# Tuning an antibody Fv against human CHCHD7

The target is human coiled-coil-helix-coiled-coil-helix domain-containing protein 7 (CHCHD7): MPSVTQRLRDPDINPCLSESDASTRCLDENNYDRERCSTYFLRYKNCRRFWNSIVMQRRKNGVKPFMPTAAERDEILRAVGNMPY

The starting Fv is: VH: EVQLVESGAEVKKPGSSVKVSCKASGGTFSDYAISWVRQAPGQGPEWMGGIIPIFKTAKYAPKFQGRVTITADDFAGTVYMELSSLRSEDTAMYYCAREDWSKYFYMDVWGKGTTVTVSS VL: QSVLTQPPSVSAAPGQKVTISCSGSSSNIGNNYVSWYQQLPGTAPKLLIYDNNKRPSGIPDRFSGSKSGTSATLGITGLQTGDEANYYCGTWDRSLSAGVVFGGGTKLTVL

Backbone model:
Amino acid sequence: MPSVTQRLRDPDINPCLSESDASTRCLDENNYDRERCSTYFLRYKNCRRFWNSIVMQRRKNGVKPFMPTAAERDEILRAVGNMPY
Amino acid sequence: EVQLVESGAEVKKPGSSVKVSCKASGGTFSDYAISWVRQAPGQGPEWMGGIIPIFKTAKYAPKFQGRVTITADDFAGTVYMELSSLRSEDTAMYYCAREDWSKYFYMDVWGKGTTVTVSS
Amino acid sequence: QSVLTQPPSVSAAPGQKVTISCSGSSSNIGNNYVSWYQQLPGTAPKLLIYDNNKRPSGIPDRFSGSKSGTSATLGITGLQTGDEANYYCGTWDRSLSAGVVFGGGTKLTVL
């Protein structure tokens, strides 16, 4: 079985991987000054909020997998038009 | 309602290591950072370091750099603090405390604490 | 010696008011938000004030906080015997070794 770390890096499991990496990079580059990273944090939180709402909708409709795969997420984002986060 | 629970009290010999766990009941760490704070008898609190589990990044206080390691296991919903090369002055109450990682530092939930005693 | 300086003790009678000071520097209090914690005997610290002057839910308005320059102040009015505790200020320090710093604490006695 893949390790916990490998599963968190799996794009089919973690829809907000690039946003979390950007937030981490900002903290590392700015000596953990959270105020300087607030824009990255907001993008990450909005990413999480958006995909959690999609998961809730898919659960309600019985669509599996509940978290869309990376390819399905690309299709959903394309359909939305504007980046929602 | 998030509650933080540290692992049980420990008695250790000088030169050994201790690893304390902190688990959030009924919640996740997705919005939170976890700090470790110790308090020796009769003393004020002393920040040891913290981790943002979702980003897997830790920051350590200079006094503890090189002796402390803070890690997170997202699967278990648990944060760990390991303090190595124990000395008698490491005898203290050890707390985990949470904070919103996206806001200014303040610790809004504290665990009840766990005692680490270092004696020969 | 704590990075943030607090008086070691203060006292007043029930019904009176006290203030507790916390002195720091531009790398901490001067440019960062201050929080205050109450520690009743035998218990863990509890958040009283965050973001300099805000109260979390459940903290009565007789607890107040303020900040001026590199100093912060906790105010407690209408003192009750149950307020007898240690009080700590805390903030982020942005110096090269950046991290959380606390005051050494102030013991409040209600007589």

The site spans helical surfaces and the loop carrying target N31, Y32 and D33. CDR-H2 covers target L27, Y32, F41 and Y44. CDR-H3 shares that aromatic surface and forms salt bridges with target R34 and K45, while CDR-L3 meets target Y32, D33 and E35. Numbering runs sequentially along each chain.

All structures and binding changes here come from a model's predictions, not from experiments.

## VH S30Y + VH K56G + VL N31S

What do substitutions in CDR-H1, CDR-H2 and CDR-L1 do together? The variant scores below the starting design. VH S30 and K56 originally only graze target R48 and L8, and VL N31 has no lasting contact. The new complex is too uncertain to show which substitution matters.

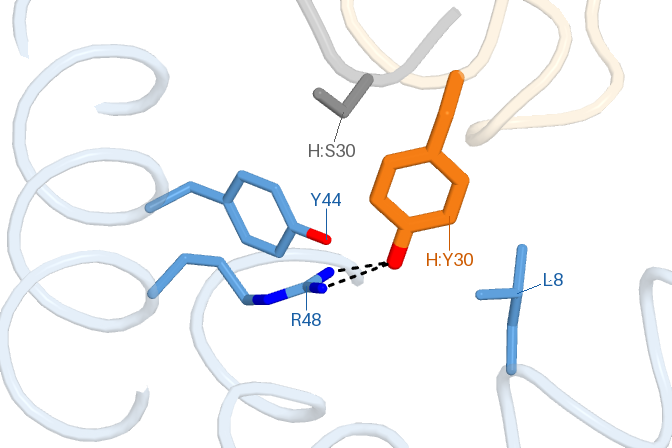
VH S30Y with target L8, Y44 and R48, the old side chain in gray, the new in orange and the target in blue. Throughout, dashed lines are the polar contacts of just the one model drawn; only those that persist from model to model count as bonds in the text.

## VH A58V + VH D100W + VH W101F + VL R94K

What if both CDR3 loops change along with CDR-H2? Predicted binding is far weaker than at the start. Beforehand, VH A58 hydrogen-bonds to target Y32, VH D100 pairs with target K45, VH W101 lies against target F41, Y44 and K45, and VL R94 bridges target D33 and E35. Losing an acid and shrinking an aromatic plausibly hurts, but no reliable pose confirms this.

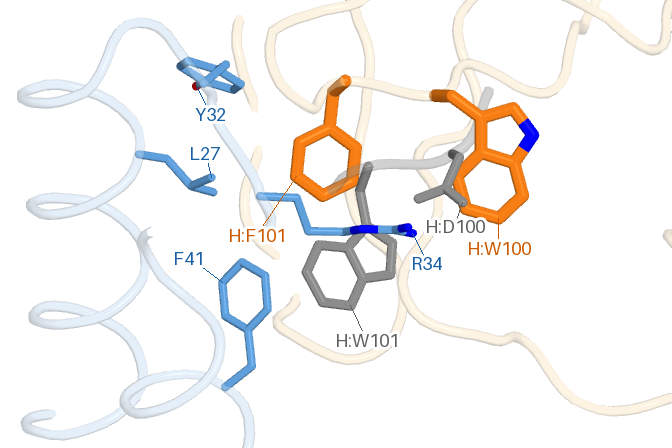
VH W101F + VH D100W with target L27, Y32, R34 and F41, the old binder overlaid on the new pose.

## VH S30Q + VH D31E + VH F55I + VH A58V + VH K103W

How does altering all three VH loops fare? It scores far below the start, which remains the current lead. The VH F55 ring spans target S20, S23, L27, F41 and Y44, a surface isoleucine may cover poorly. However, the variant cannot be placed reliably, and VH A58V, shared with the previous step, is another suspect.

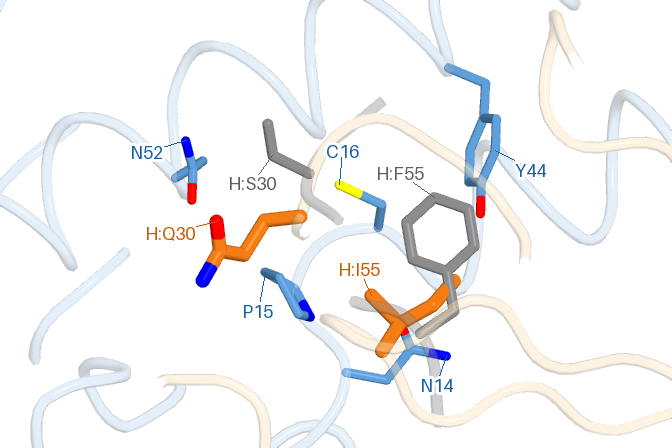
VH F55I + VH S30Q with target N14, P15, C16, Y44 and N52, the old binder overlaid on the new pose.

## VH G50M + VH P62Q + VH K103R + VH F105Y + VL S35Y

What comes of larger side chains in three loops and the framework? Predicted binding is stronger, and this becomes the current lead. In CDR-H2, VH M50 reaches target Y32, which glycine did not. In CDR-H3, VH R103 gains a backbone hydrogen bond to target R34, while VH Y105 gives up phenylalanine's contact there. Framework VH Q62 and VL Y35 stay off the target. Methionine against an aromatic ring is a plausible benefit, though no substitution is isolated.

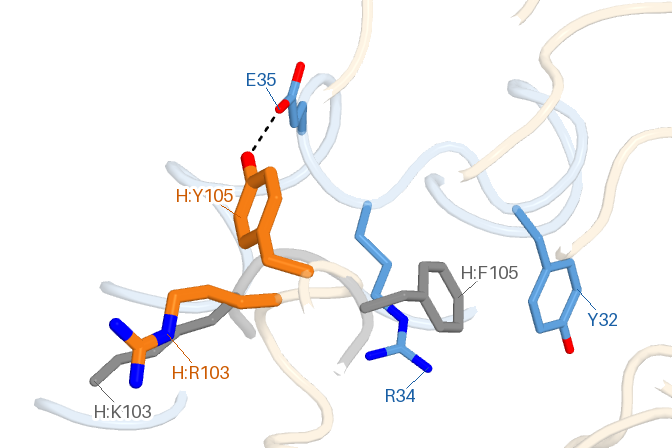
VH F105Y + VH K103R with target Y32, R34 and E35.

## VH R103K + VL Y35S + VL S97N

Do two reversions and a CDR-L3 asparagine matter? The variant scores level with the current lead, which stays. Lysine keeps the bond to target R34, as suits a backbone interaction, and neither VL position engages the target. Elsewhere, contacts appear at target V4 while some at Y32 and Y44 fade.

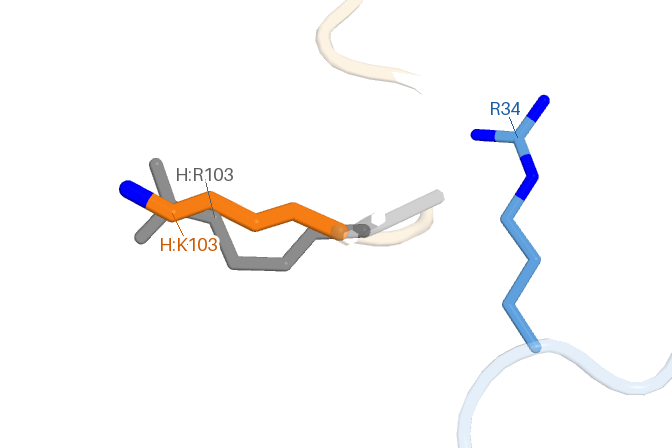
VH R103K with target R34.

## VH R103K + VL S97N

And if VL Y35 stays in place? Predicted binding is essentially unchanged, so the current lead holds. The backbone bond to target R34 persists, and VH K56 settles against target V4, T5 and L8. Comparing these two steps suggests that tyrosine and serine serve equally at VL 35.

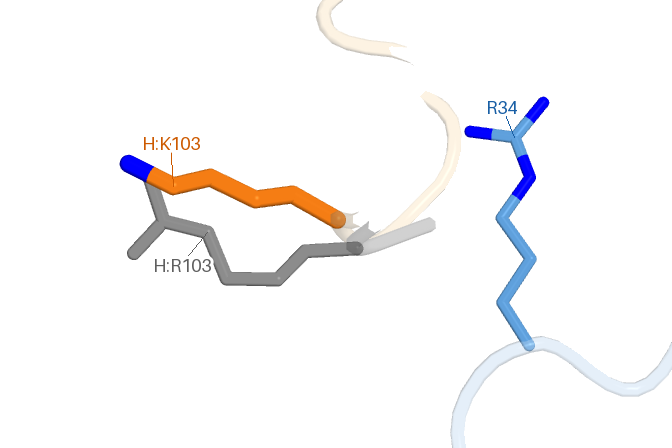
VH R103K beside target R34.

## VH K56D + VH R103K

What does a CDR-H2 charge reversal do alongside the lysine? It scores about even with the current lead and is not kept. Where VH K56 had no stable partner, aspartate hydrogen-bonds to target T5 and rests on L8. Lost packing at target Y32 and Y44 may offset this.

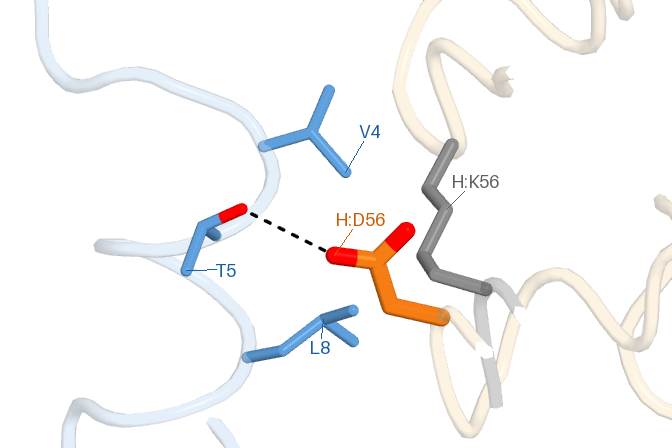
VH K56D with target V4, T5 and L8.

## VH Y106G

What happens when this CDR-H3 side chain is removed? The variant scores above the current lead and replaces it. Neither tyrosine nor glycine holds a target contact, so the effect is presumably indirect. VH I52 now meets target Y32, perhaps because the loops settle differently.

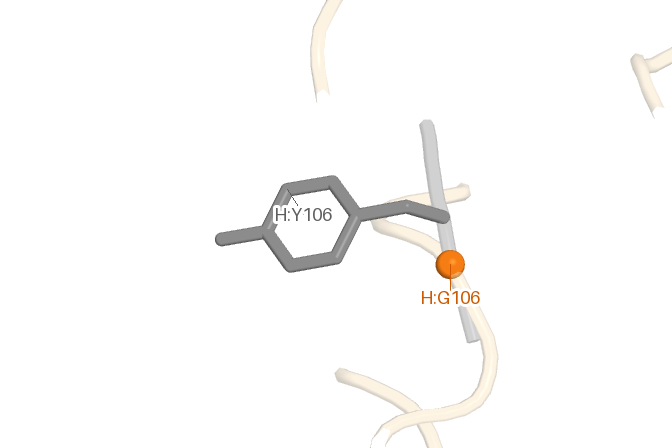
VH Y106G, with no target residue near enough to draw.

## VH K56D + VH R103K + VL N31R + VL Y35H + VL S97Y

How does the earlier VH pair fare with three VL substitutions? Predicted binding hardly moves, and the current lead stays. VH D56 again engages target T5 and L8, where lysine only brushed L8, and the VL positions remain uninvolved. Packing on target Y32 and R34 thins, possibly cancelling the gains.

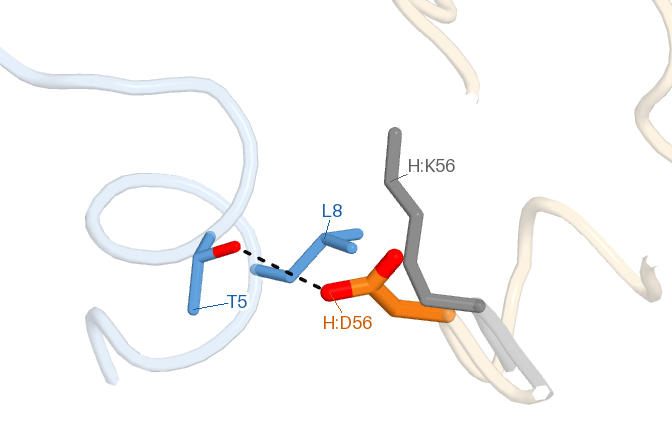
VH K56D with target T5 and L8.

## VH K56G + VH R103K

What about glycine in CDR-H2 with lysine in CDR-H3? This scores on a par with the current lead and is set aside. Both positions only skim the target, before and after. A new salt bridge from VH D73 to target R7 brings no evident advantage.

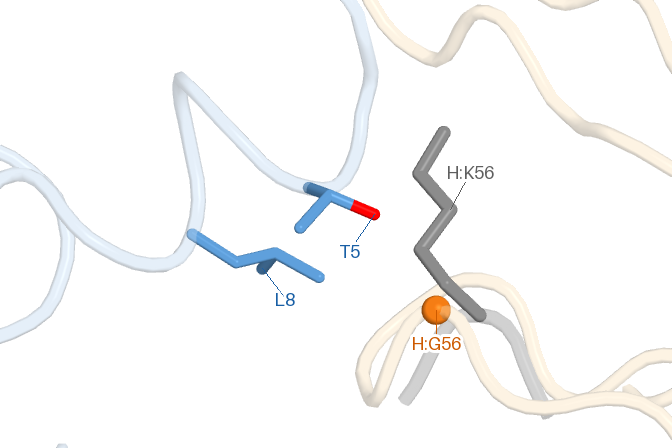
VH K56G with target T5 and L8.

## VH T57K + VH E99D + VL N31S

What follows from a CDR-H2 lysine, a shorter CDR-H3 acid and a CDR-L1 serine? Predicted binding is stronger, making this the current lead. VH K57 gives up threonine's hydrogen bonds to target Y32 but still lies against that ring, reaches target T24 and forms a salt bridge with target D28. VH D99 preserves the bridge to target R34, and VL S31 has no lasting contact. Lysine's long, positively tipped chain is the likeliest contributor, though it is not tested alone.

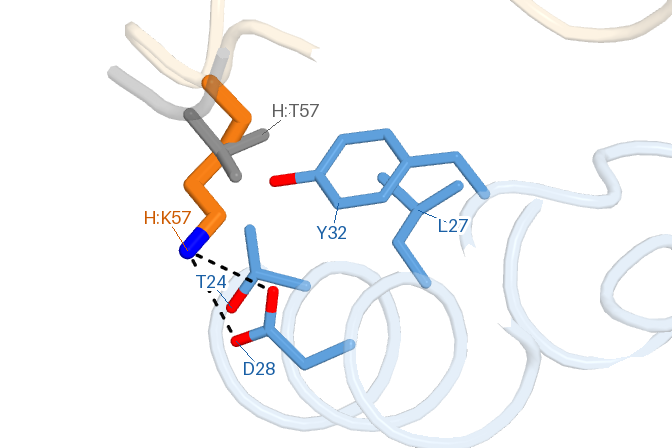
VH T57K with target T24, L27, D28 and Y32.

## VH K56G + VH G106Y + VL S31N

What if the CDR-H2 glycine accompanies two reversions? The variant scores far below the current lead. None of these positions does more than graze the target, so their own contacts do not explain the drop. Elsewhere, VH K59 and VL L96 lose hydrogen bonds to target N31, and VH K57 leaves target T24, suggesting a shifted fit.

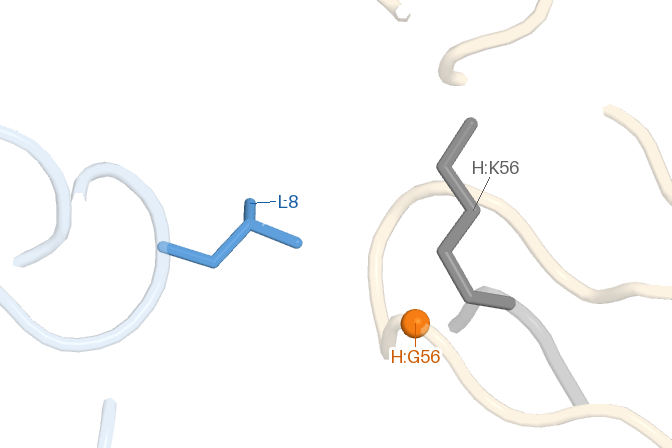
VH K56G with target L8.

## VH I52F

How does another aromatic ring in CDR-H2 fare? Predicted binding is weaker than the current lead's. Isoleucine only brushes target L27 and R34, whereas phenylalanine presses against target L27, Y32 and F41. Meanwhile VH W101 loses target Y44 and K45, and VH M50 loses target R34. The added bulk seems to displace more useful packing.

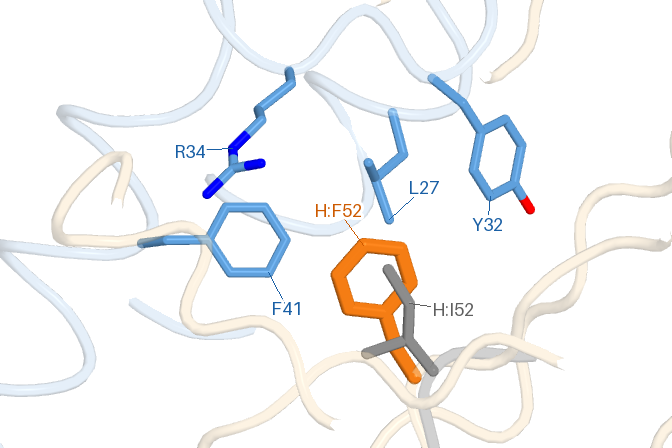
VH I52F with target L27, Y32, R34 and F41.

## VH G106Y + VL Y35N

What if the CDR-H3 tyrosine returns as a CDR-L1 tyrosine leaves? The variant scores about the same as the current lead, which is retained. Neither position holds the target, before or after. Glycine at VH 106 is thus apparently not essential, and its value may depend on the surrounding residues.

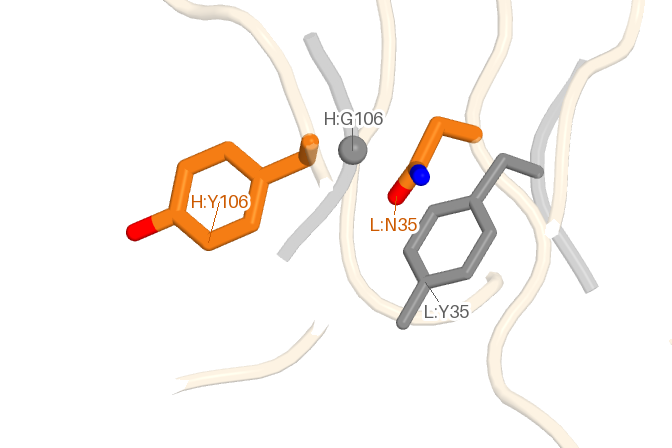
VL Y35N + VH G106Y, with no target residue near enough to draw.

## The resulting design

The best design comes from the VH T57K + VH E99D + VL N31S step: VH: EVQLVESGAEVKKPGSSVKVSCKASGGTFSDYAISWVRQAPGQGPEWMGMIIPIFKKAKYAQKFQGRVTITADDFAGTVYMELSSLRSEDTAMYYCARDDWSRYYGMDVWGKGTTVTVSS VL: QSVLTQPPSVSAAPGQKVTISCSGSSSNIGSNYVYWYQQLPGTAPKLLIYDNNKRPSGIPDRFSGSKSGTSATLGITGLQTGDEANYYCGTWDRSLSAGVVFGGGTKLTVL

It also carries VH G50M + P62Q + K103R + F105Y + Y106G and VL S35Y. Its predicted binding is far stronger than the start's, with moderate confidence in the modelled interface.

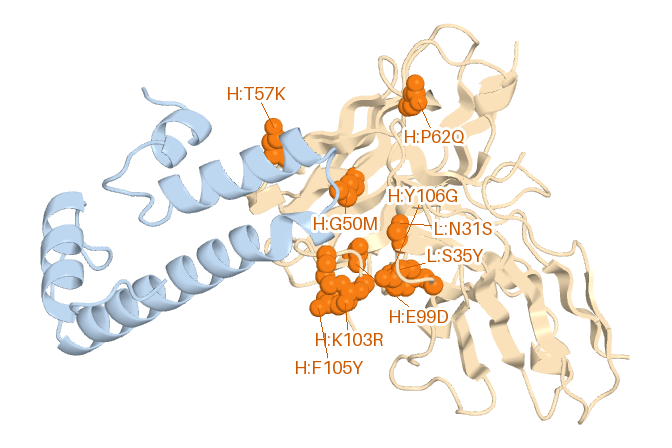
The final complex, with the target pale blue, the binder pale orange and side chains that differ from the start as orange spheres.

## What this target wants

The predictions favor surrounding target Y32 with methionine at VH 50, lysines at VH 57 and 59, and tryptophan at VL 92. Aromatic VH F55 and W101 cover the helical surface around target Y44.

They also favor complementary charges: VH K57 with target D28, VH D99 with target R34, and VL R94 with target D33. VH R103 pairs with target E35, though lysine scores similarly in earlier designs. Hydrogen bonds from VH K59 and VL L96 to target N31 appear worth preserving, as does glycine at VH 106 in this setting.

They argue against phenylalanine at VH 52 and, less conclusively, against replacing VH F55, A58, D100, W101 or VL R94. Extra contacts around target V4 to L8 bring no net predicted gain.